Q: The target is phosphocarrier protein HPr from a Chloroflexota bacterium.

Target sequence: MASIDLTVRNPSGLHARPAARFVQAAGRFSSKITVENLDREGSPSIDAKSILLVMTIGVGKGDRIRITALGDDAEPALEALREAVESGLGEPVGT

Starting nanobody, numbered sequentially along the chain: QVQLQESGGGLVQAGGSLRLSCAASGNILSKRVMGWYRQAPGKEREFVAAIASNGKTGYADSVKGRFTISRDNAKNTVYLQMNSLKPEDTAVYYCASMAEDYWGQGTQVTVSS

Modelled complex:
């Protein structure tokens, strides 16, 4: 089991098409992957491969998230998700 | 702007080996998670292997111990070494860049018994 903490910096956070891109990236790996919103008290850790669940944790611009992966490809999975989030999930991030 | 091109597929007898290559346009591989996927006729595309930028790897259970993913950043290329091939490994194999959802066009691997 491995995890990373990230700050989401794109304008839409994990809503709309950025959420879809995040879920699509997570779905490429065989590991069980969960995400939680560290800046929302009481946020559940939910299935990162479910678009509906990802949108329920209210991740906005500037929120910190924790992504956890369990499986043989957990480390590649976390690196890919870090890359996707840090690139803005298809939206511009500040320079 | 990313172009991925697979090569190295072909017809091989069961127990044989093949090495697939994935060449990328531009210098994208040094910072990217790369993966191999396969799709047999009538089946969904399935995960085969992934390699992180730091060299950590992961494999599907069905290929673990037989397949090895590797990268050569100087050549901007990812490889899949496939040993002890079985007829059920028959598929089109796709290389992918995970962060940007880029896929190659695929290379056919056919394993005869």
């Amino acid at each position: 089991m491995a995890s990373i903490d990230l700050t989401v910096r794109n304008p839409s956070g994990l809503h709309a098409r950025p959420a879809a891109r995040f879920v699509q990236a997570a779905g490429r790996f065989s590991s069980k992957i969960t995400v939680e919103n560290l800046d929302r008290e009481g946020s559940p850790s939910i299935d990162a491969k479910s678009i509906l669940l990802v949108m329920t944790i209210g991740v906005g611009k500037g929120d910190r998230i924790r992504i956890t992966a369990l499986g043989d490809d957990a480390e590649p999975a976390l690196e890919a998700l870090r890359e996707a989030v840090e690139s803005g999930l298809g939206e511009p991030v500040g320079t | 702007q990313v172009q991925l091109q697979e090569s190295g597929g072909g017809l091989v007898q069961a127990g044989g080996s093949l090495r697939l290559s994935c060449a990328a346009s531009g210098n994208i591989l040094s910072k990217r998670v790369m993966g191999w996927y396969r799709q047999a006729p009538g089946k969904e595309r399935e995960f085969v292997a992934a390699i992180a930028s730091n060299g950590k790897t992961g494999y599907a259970d069905s290929v673990k111990g037989r397949f090895t993913i590797s990268r050569d950043n100087a050549k901007n290329t990812v490889y899949l070494q496939m040993n002890s091939l079985k007829p059920e490994d028959t598929a089109v194999y796709y290389c992918a860049s995970m962060a940007e959802d880029y896929w190659g066009q695929g290379t056919q691997v056919t394993v005869s018994s």

A: Every structure and every effect on binding here is computed from a model of the interface, and none is measured.

Q: Is the A50L+K56R design predicted to be a stronger binder than the starting nanobody?

A: No, weaker. In the binder's CDR2, Ala50 rests against the target's Pro76, and Lys56 against its Glu75. With both swaps, the design has no reliable placement on the target. Arginine keeps the positive charge while leucine adds bulk, so crowding at Pro76 is plausible, though either swap could be responsible.

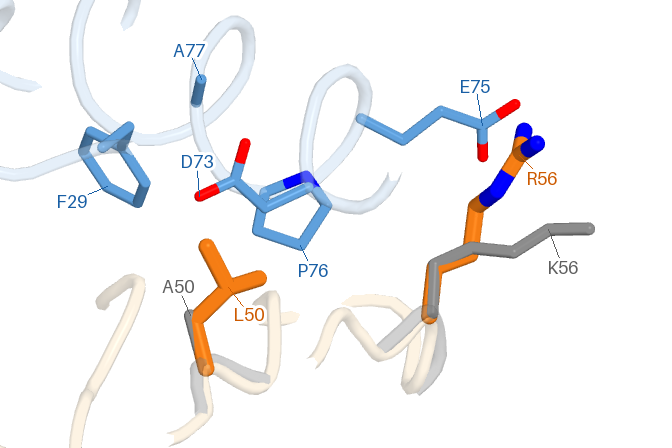
A50L+K56R is laid onto the earlier pose near the target's Phe29, Glu75 and Pro76, with old side chains gray, new ones orange and target residues blue. Only one of the repeated predictions is pictured each time, with dashes for its possible hydrogen bonds; the discussion ignores those that don't recur across predictions.

Q: Judge Y59K: does predicted binding drop?

A: Yes, it drops. Tyr59 in CDR2 hydrogen-bonds through its backbone to the target's Asp72, and with lysine the binding position becomes uncertain. Lysine has the same backbone, so that contact doesn't explain the loss. The tyrosine side chain may help hold this stretch in shape.

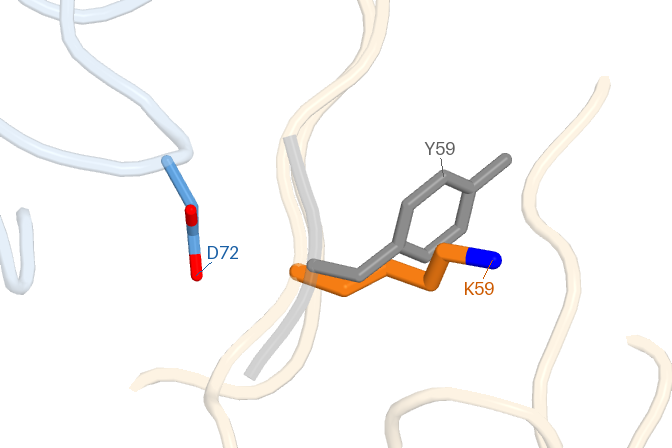
Y59K is shown with the target's Asp72.

Q: Is the nanobody expected to bind better with A50K?

A: No, worse. The close fit of Ala50 against the target's Pro76 gives way to an unsettled complex. This swap comes alone, and it suggests that a long, charged side chain suits this snug, nonpolar spot poorly, even with acidic target residues nearby.

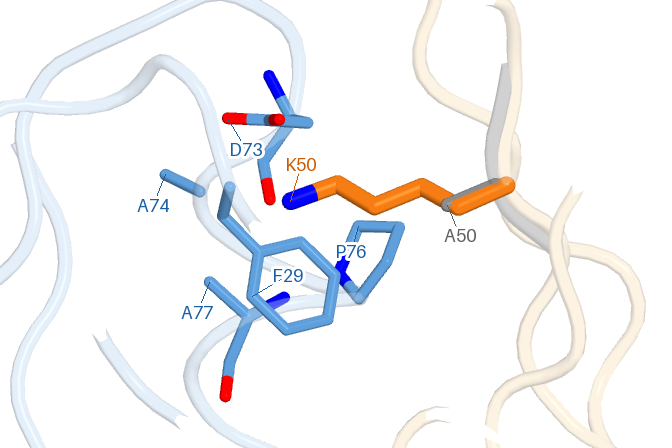
A50K is laid onto the earlier pose near the target's Phe29, Asp73 and Pro76.

Q: Is modelled binding better after R32F+N54S, or not?

A: It's worse. Arg32 in CDR1 only grazes the target's Glu83, and Asn54 in CDR2 its Glu79, yet the new design finds no convincing fit. Removing a positive charge near an acidic helix might matter, but such light contacts can't settle the cause.

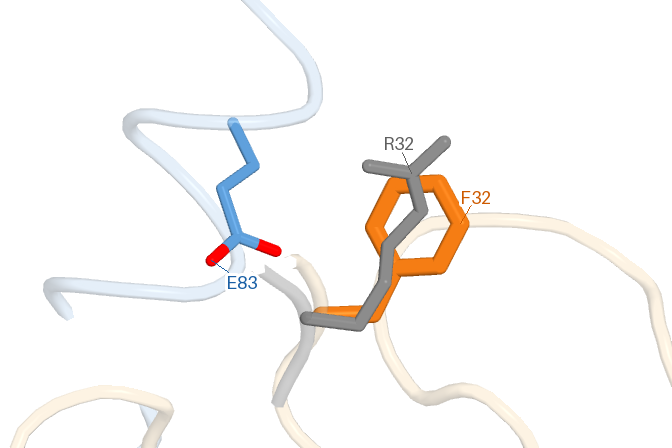
R32F is shown with the target's Glu83.

Q: Would V33M+G58R improve our hit, by the prediction?

A: No, it's a setback. Val33 in CDR1 nestles among the target's Phe29, Pro76, Glu79 and Ala80, with a backbone hydrogen bond to Glu83. Gly58 in CDR2 brushes the target's Asp72, Asp73 and Pro76. Both swaps lengthen side chains, and the arrangement becomes doubtful, perhaps because one or both lack room.

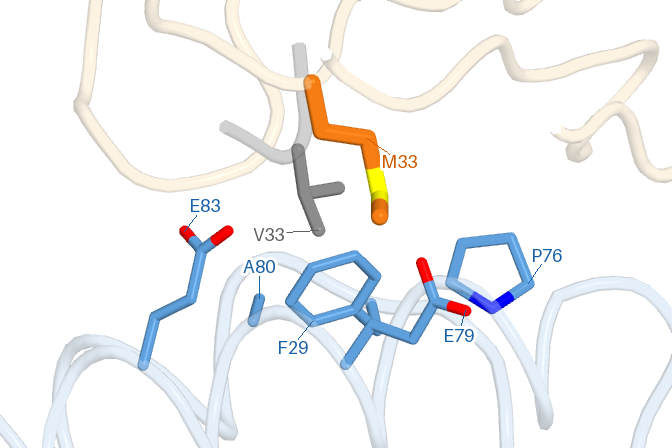
V33M is shown with the target's Phe29, Pro76, Glu79, Ala80 and Glu83.

Q: Would S53Y+T57K strengthen the predicted grip?

A: No, it weakens it. In CDR2, Ser53 hydrogen-bonds to the target's Glu79 through both backbone and side chain, while Thr57 lies at the fringe of the target's Asp72 and Pro76. The variant has no dependable binding position. A bulky ring may fit badly against the helix, but the lysine could also contribute.

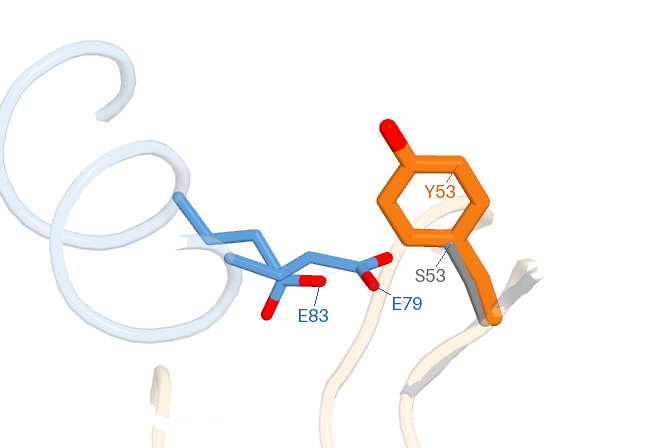
S53Y is laid onto the earlier pose beside the target's Glu79 and Glu83.

Q: Does Y59N come out as a stronger computed binder than the running best?

A: No, weaker. The running best, still the starting nanobody, has the backbone bond from Tyr59 to the target's Asp72, whereas this design can't be placed with certainty. A small polar side chain serves no better than lysine, which again hints at a structural role for tyrosine.

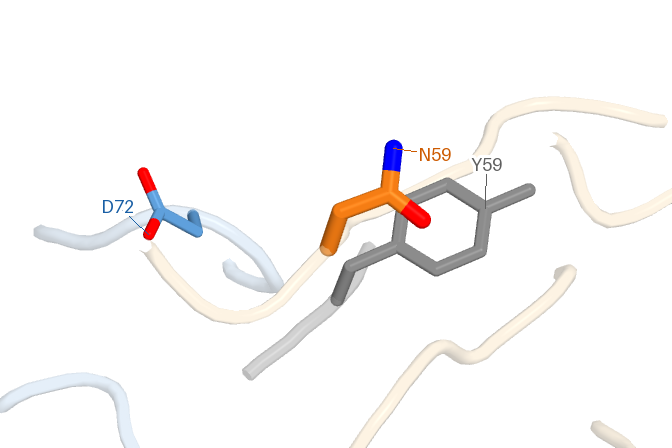
Y59N is shown with the target's Asp72.

Q: Judge R32E+D101N: is binding expected to fall?

A: Yes, it falls. Asp101 in CDR3 forms a salt bridge with the target's Arg28, and asparagine keeps the shape without the charge. Glutamate at binder position 32 puts a negative charge near the target's Glu83. No clear binding mode remains, and either electrostatic change could be why.

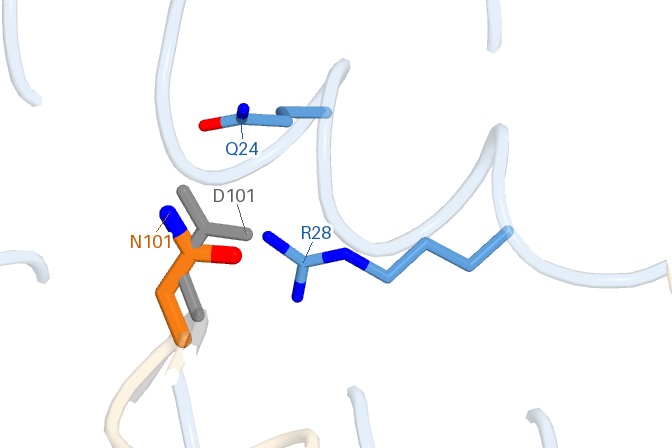
D101N is laid onto the earlier pose beside the target's Gln24 and Arg28.

Q: Does the model have the nanobody binding better with Y59F+D101S?

A: No, worse. Phenylalanine keeps the ring of the binder's Tyr59, beside the target's Asp72, but lacks its hydroxyl. Serine cannot replace the salt bridge from Asp101 to the target's Arg28. The complex is left unresolved, and the pairing hides whether the ring alone would suffice.

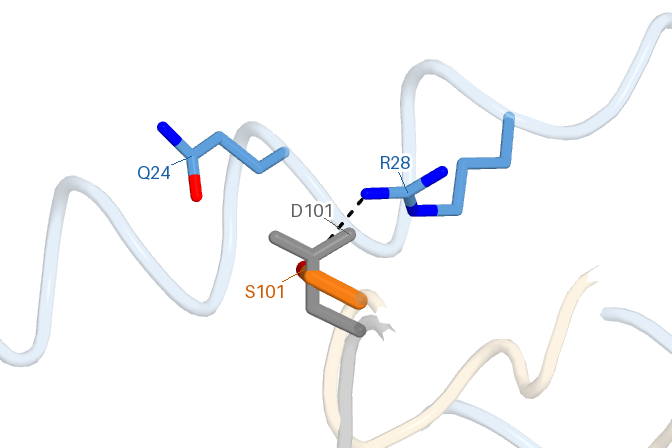
D101S is shown with the target's Gln24 and Arg28.

Q: After K31G+Y59Q, is predicted binding better or not?

A: Not better; it's worse. Lys31 in CDR1 has only a glancing contact with the target's Glu83, and Tyr59 has its backbone bond to the target's Asp72. Without them the placement is unreliable. This fits the other losses at position 59, though glycine could also loosen CDR1.

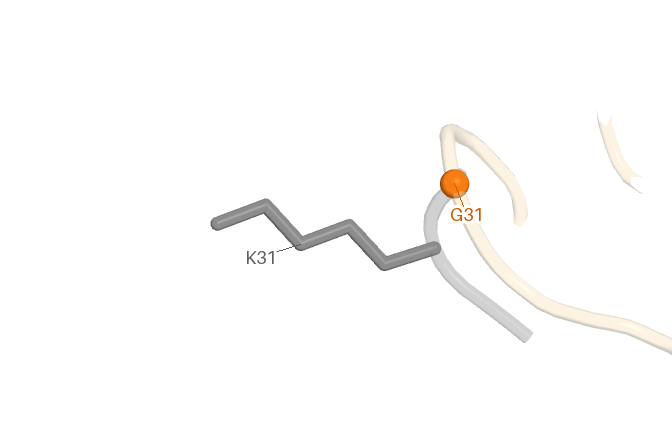
K31G is shown with no target residue close enough to be drawn.

Q: Would replacing the running best with the M98A design be a predicted improvement?

A: Yes, an improvement. Met98 in CDR3 leans on the target's Phe29 and makes a backbone hydrogen bond to its Arg28. Alanine keeps the Phe29 contact and loses that bond, but the binder's Ser97 now makes a backbone bond to Arg28. In the framework, Trp103 also comes against Arg28, and Phe47 reaches the target's Ser30. Trimming the side chain seems to let its neighbours settle closer. M98A is carried forward.

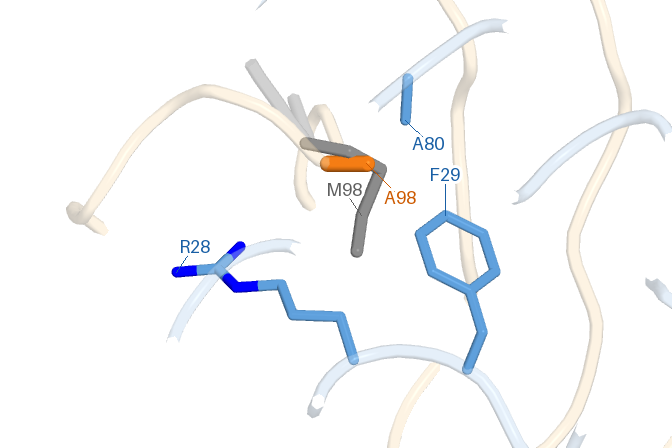
M98A is shown with the target's Arg28, Phe29 and Ala80.

Q: Is V33K+D101L expected to tighten the hold on the target?

A: No, it weakens it greatly, leaving no credible fit. Lysine puts a long, charged side chain where the binder's Val33 sits among the target's Phe29, Pro76, Glu79 and Ala80. Leucine removes the charge that pairs Asp101 with the target's Arg28. Both look unsuitable, and their shares can't be separated.

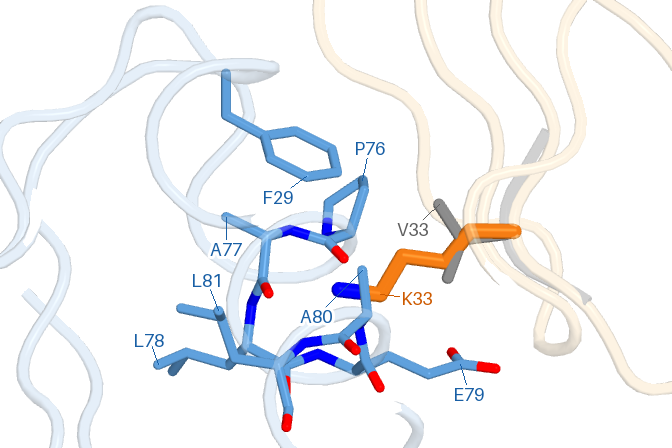
V33K is laid onto the earlier pose among the target's Phe29, Pro76, Glu79 and Ala80.

Q: Is the V33T+N54S design a stronger predicted binder than the running best?

A: Yes, stronger. Threonine is about valine's size, so binder position 33 still meets the target's Phe29, Pro76 and Ala80, though it no longer presses on Glu79. It gains backbone and side-chain hydrogen bonds to the target's Glu83. Where Asn54 only skimmed the target's Glu75 and Glu79, Ser54 bonds to Glu79 through both backbone and hydroxyl. The binder's Ser53 loses its backbone bond to Glu79, and its Ala99 gains contact with the target's Ala84.

Small hydroxyl groups appear to suit these glutamates, although neither swap can take sole credit. Both are carried forward. N54S also appeared in a weaker design with R32F, so its partner or the background probably mattered there.

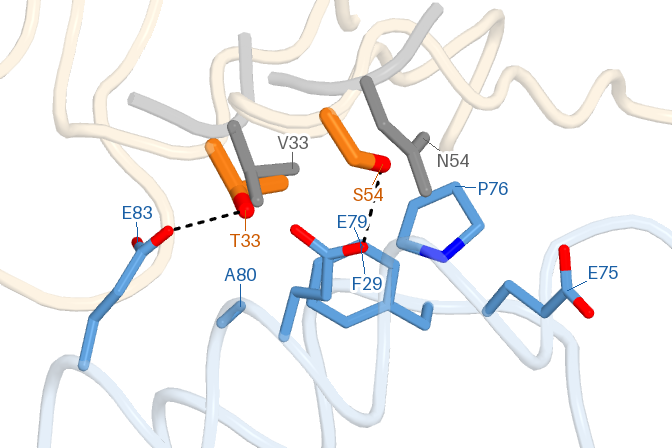
V33T+N54S is shown with the target's Phe29, Pro76, Glu79, Ala80 and Glu83.

Q: Judge R32H+D101G: does computed binding drop?

A: Yes, sharply. The binder gives up the faint contact of Arg32 with the target's Glu83 and the salt bridge of Asp101 with its Arg28, and no trustworthy placement emerges. The lost bridge is a likely cause, but histidine or the flexibility of glycine may add to it.

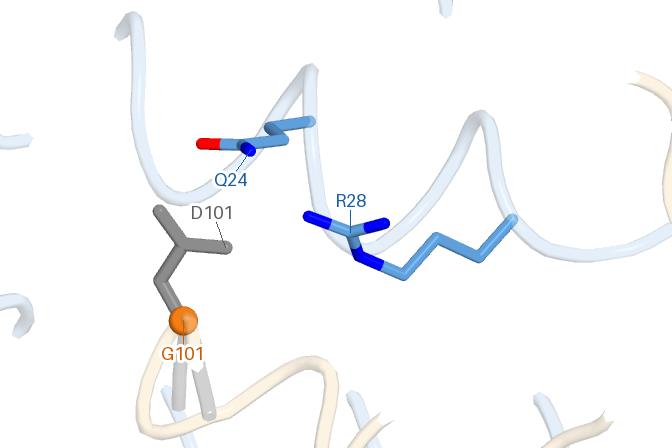
D101G is shown with the target's Gln24 and Arg28.

Q: Is the nanobody predicted to bind better with S53A+S97T?

A: Yes, far better. Ser53 in CDR2 hydrogen-bonds to the target's Glu79, whereas alanine only grazes Glu79 and Glu83. In CDR3, Thr97 keeps the backbone bond that Ser97 makes to the target's Arg28. These contacts don't explain the gain. The binder's Ser54 may already satisfy Glu79, and branched threonine may steady the base of CDR3. Both swaps join the running best.

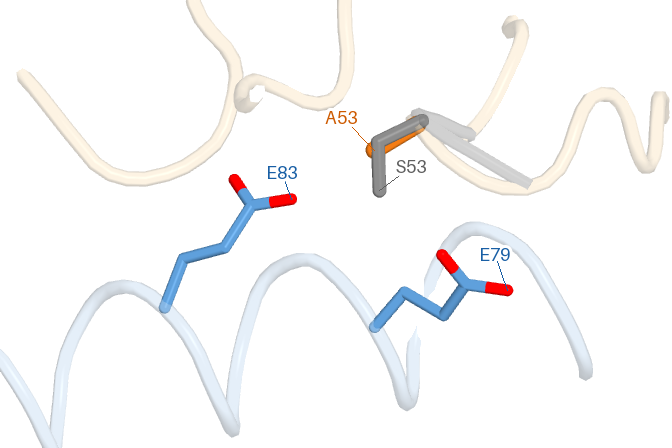
S53A is shown with the target's Glu79 and Glu83.

Q: Is expected binding better after A52R, or not?

A: It's much worse. Ala52 in CDR2 lies against the target's Pro76 and Glu79, and with arginine the complex has no well-defined arrangement. A positive charge might seem to suit this acidic helix, but there is probably too little space for so long a side chain.

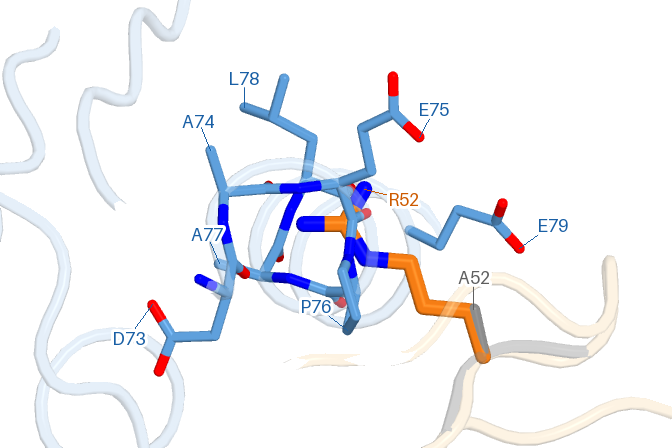
A52R is laid onto the earlier pose near the target's Glu75, Pro76 and Glu79.

Q: Would moving to A50F improve our hit in the model?

A: No, it's a major setback. The binder's Ala50 now touches both Phe29 and Pro76 of the target, and phenylalanine leaves the placement in doubt. Since this nonpolar ring fares poorly, as do lysine and the design containing leucine, size is the likely common problem.

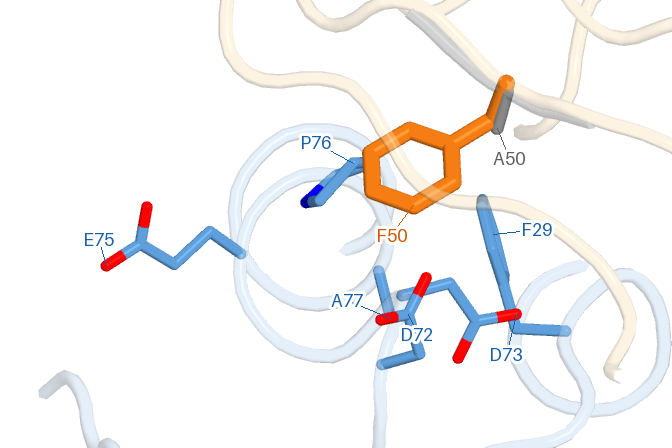
A50F is laid onto the earlier pose near the target's Phe29, Asp73 and Pro76.

Q: Would D101Y strengthen the modelled grip?

A: No, it weakens it considerably. The binder's Asp101 contacts the target's Gln24 and forms the salt bridge with its Arg28. Tyrosine lies against both residues but can't pair with the charge. This isolated swap suggests that packing is no substitute for the bridge, in keeping with every other design lacking Asp101.

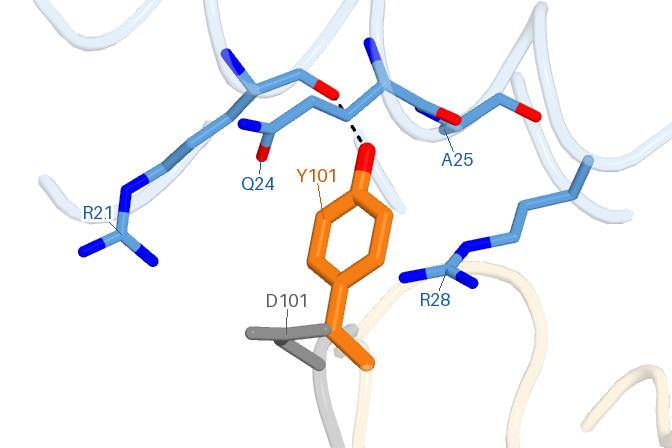
D101Y is shown with the target's Arg21, Gln24, Ala25 and Arg28.

Q: Which design is best overall?

A: The one carrying V33T+S53A+N54S+S97T+M98A. It is predicted to bind far better than the starting nanobody, with a confidently modelled interface.

Its sequence is: QVQLQESGGGLVQAGGSLRLSCAASGNILSKRTMGWYRQAPGKEREFVAAIAASGKTGYADSVKGRFTISRDNAKNTVYLQMNSLKPEDTAVYYCATAAEDYWGQGTQVTVSS

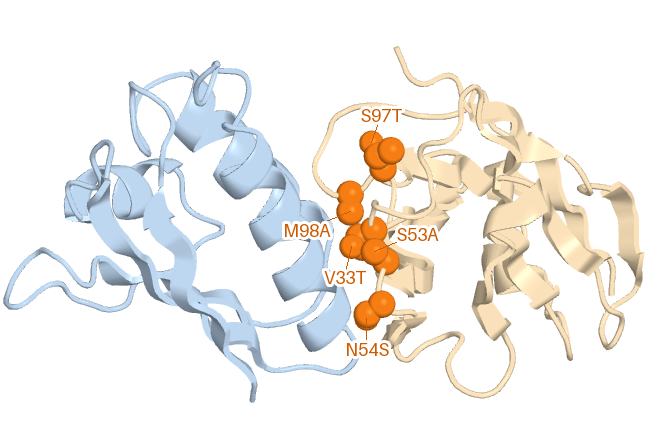
The whole final complex has the target in pale blue, the binder in pale orange and side chains that differ from the start as orange spheres.

Q: What does this target want from a binder?

A: The predictions favor small side chains over the target's Phe29, Pro76 and Ala80. That means alanine at binder positions 50, 52 and 98, and compact threonine at 33. Along the acidic helix, they favor short hydrogen-bond donors, with Thr33 meeting the target's Glu83 and Ser54 meeting its Glu79. Ala53 and Thr97 are favored as a pair, for reasons that remain unclear.

At the target's Arg28, they favor a negative charge from the binder's Asp101, supported by backbone bonds from Thr97 and Glu100 and by the framework's Tyr37 and Trp103. Elsewhere, the binder's Lys56 and Lys64 form salt bridges with the target's Glu75 and Asp72, and Tyr59, which bonds to Asp72 through its backbone, looks best kept.

The predictions disfavor bulk at binder positions 50 and 52, and loss of the charge at 101. Long side chains at 33 and replacements for Arg32 also look risky, though these appear only alongside other swaps. Above all, they give no support to forcing lysine or arginine into tight spots just because the target surface is acidic.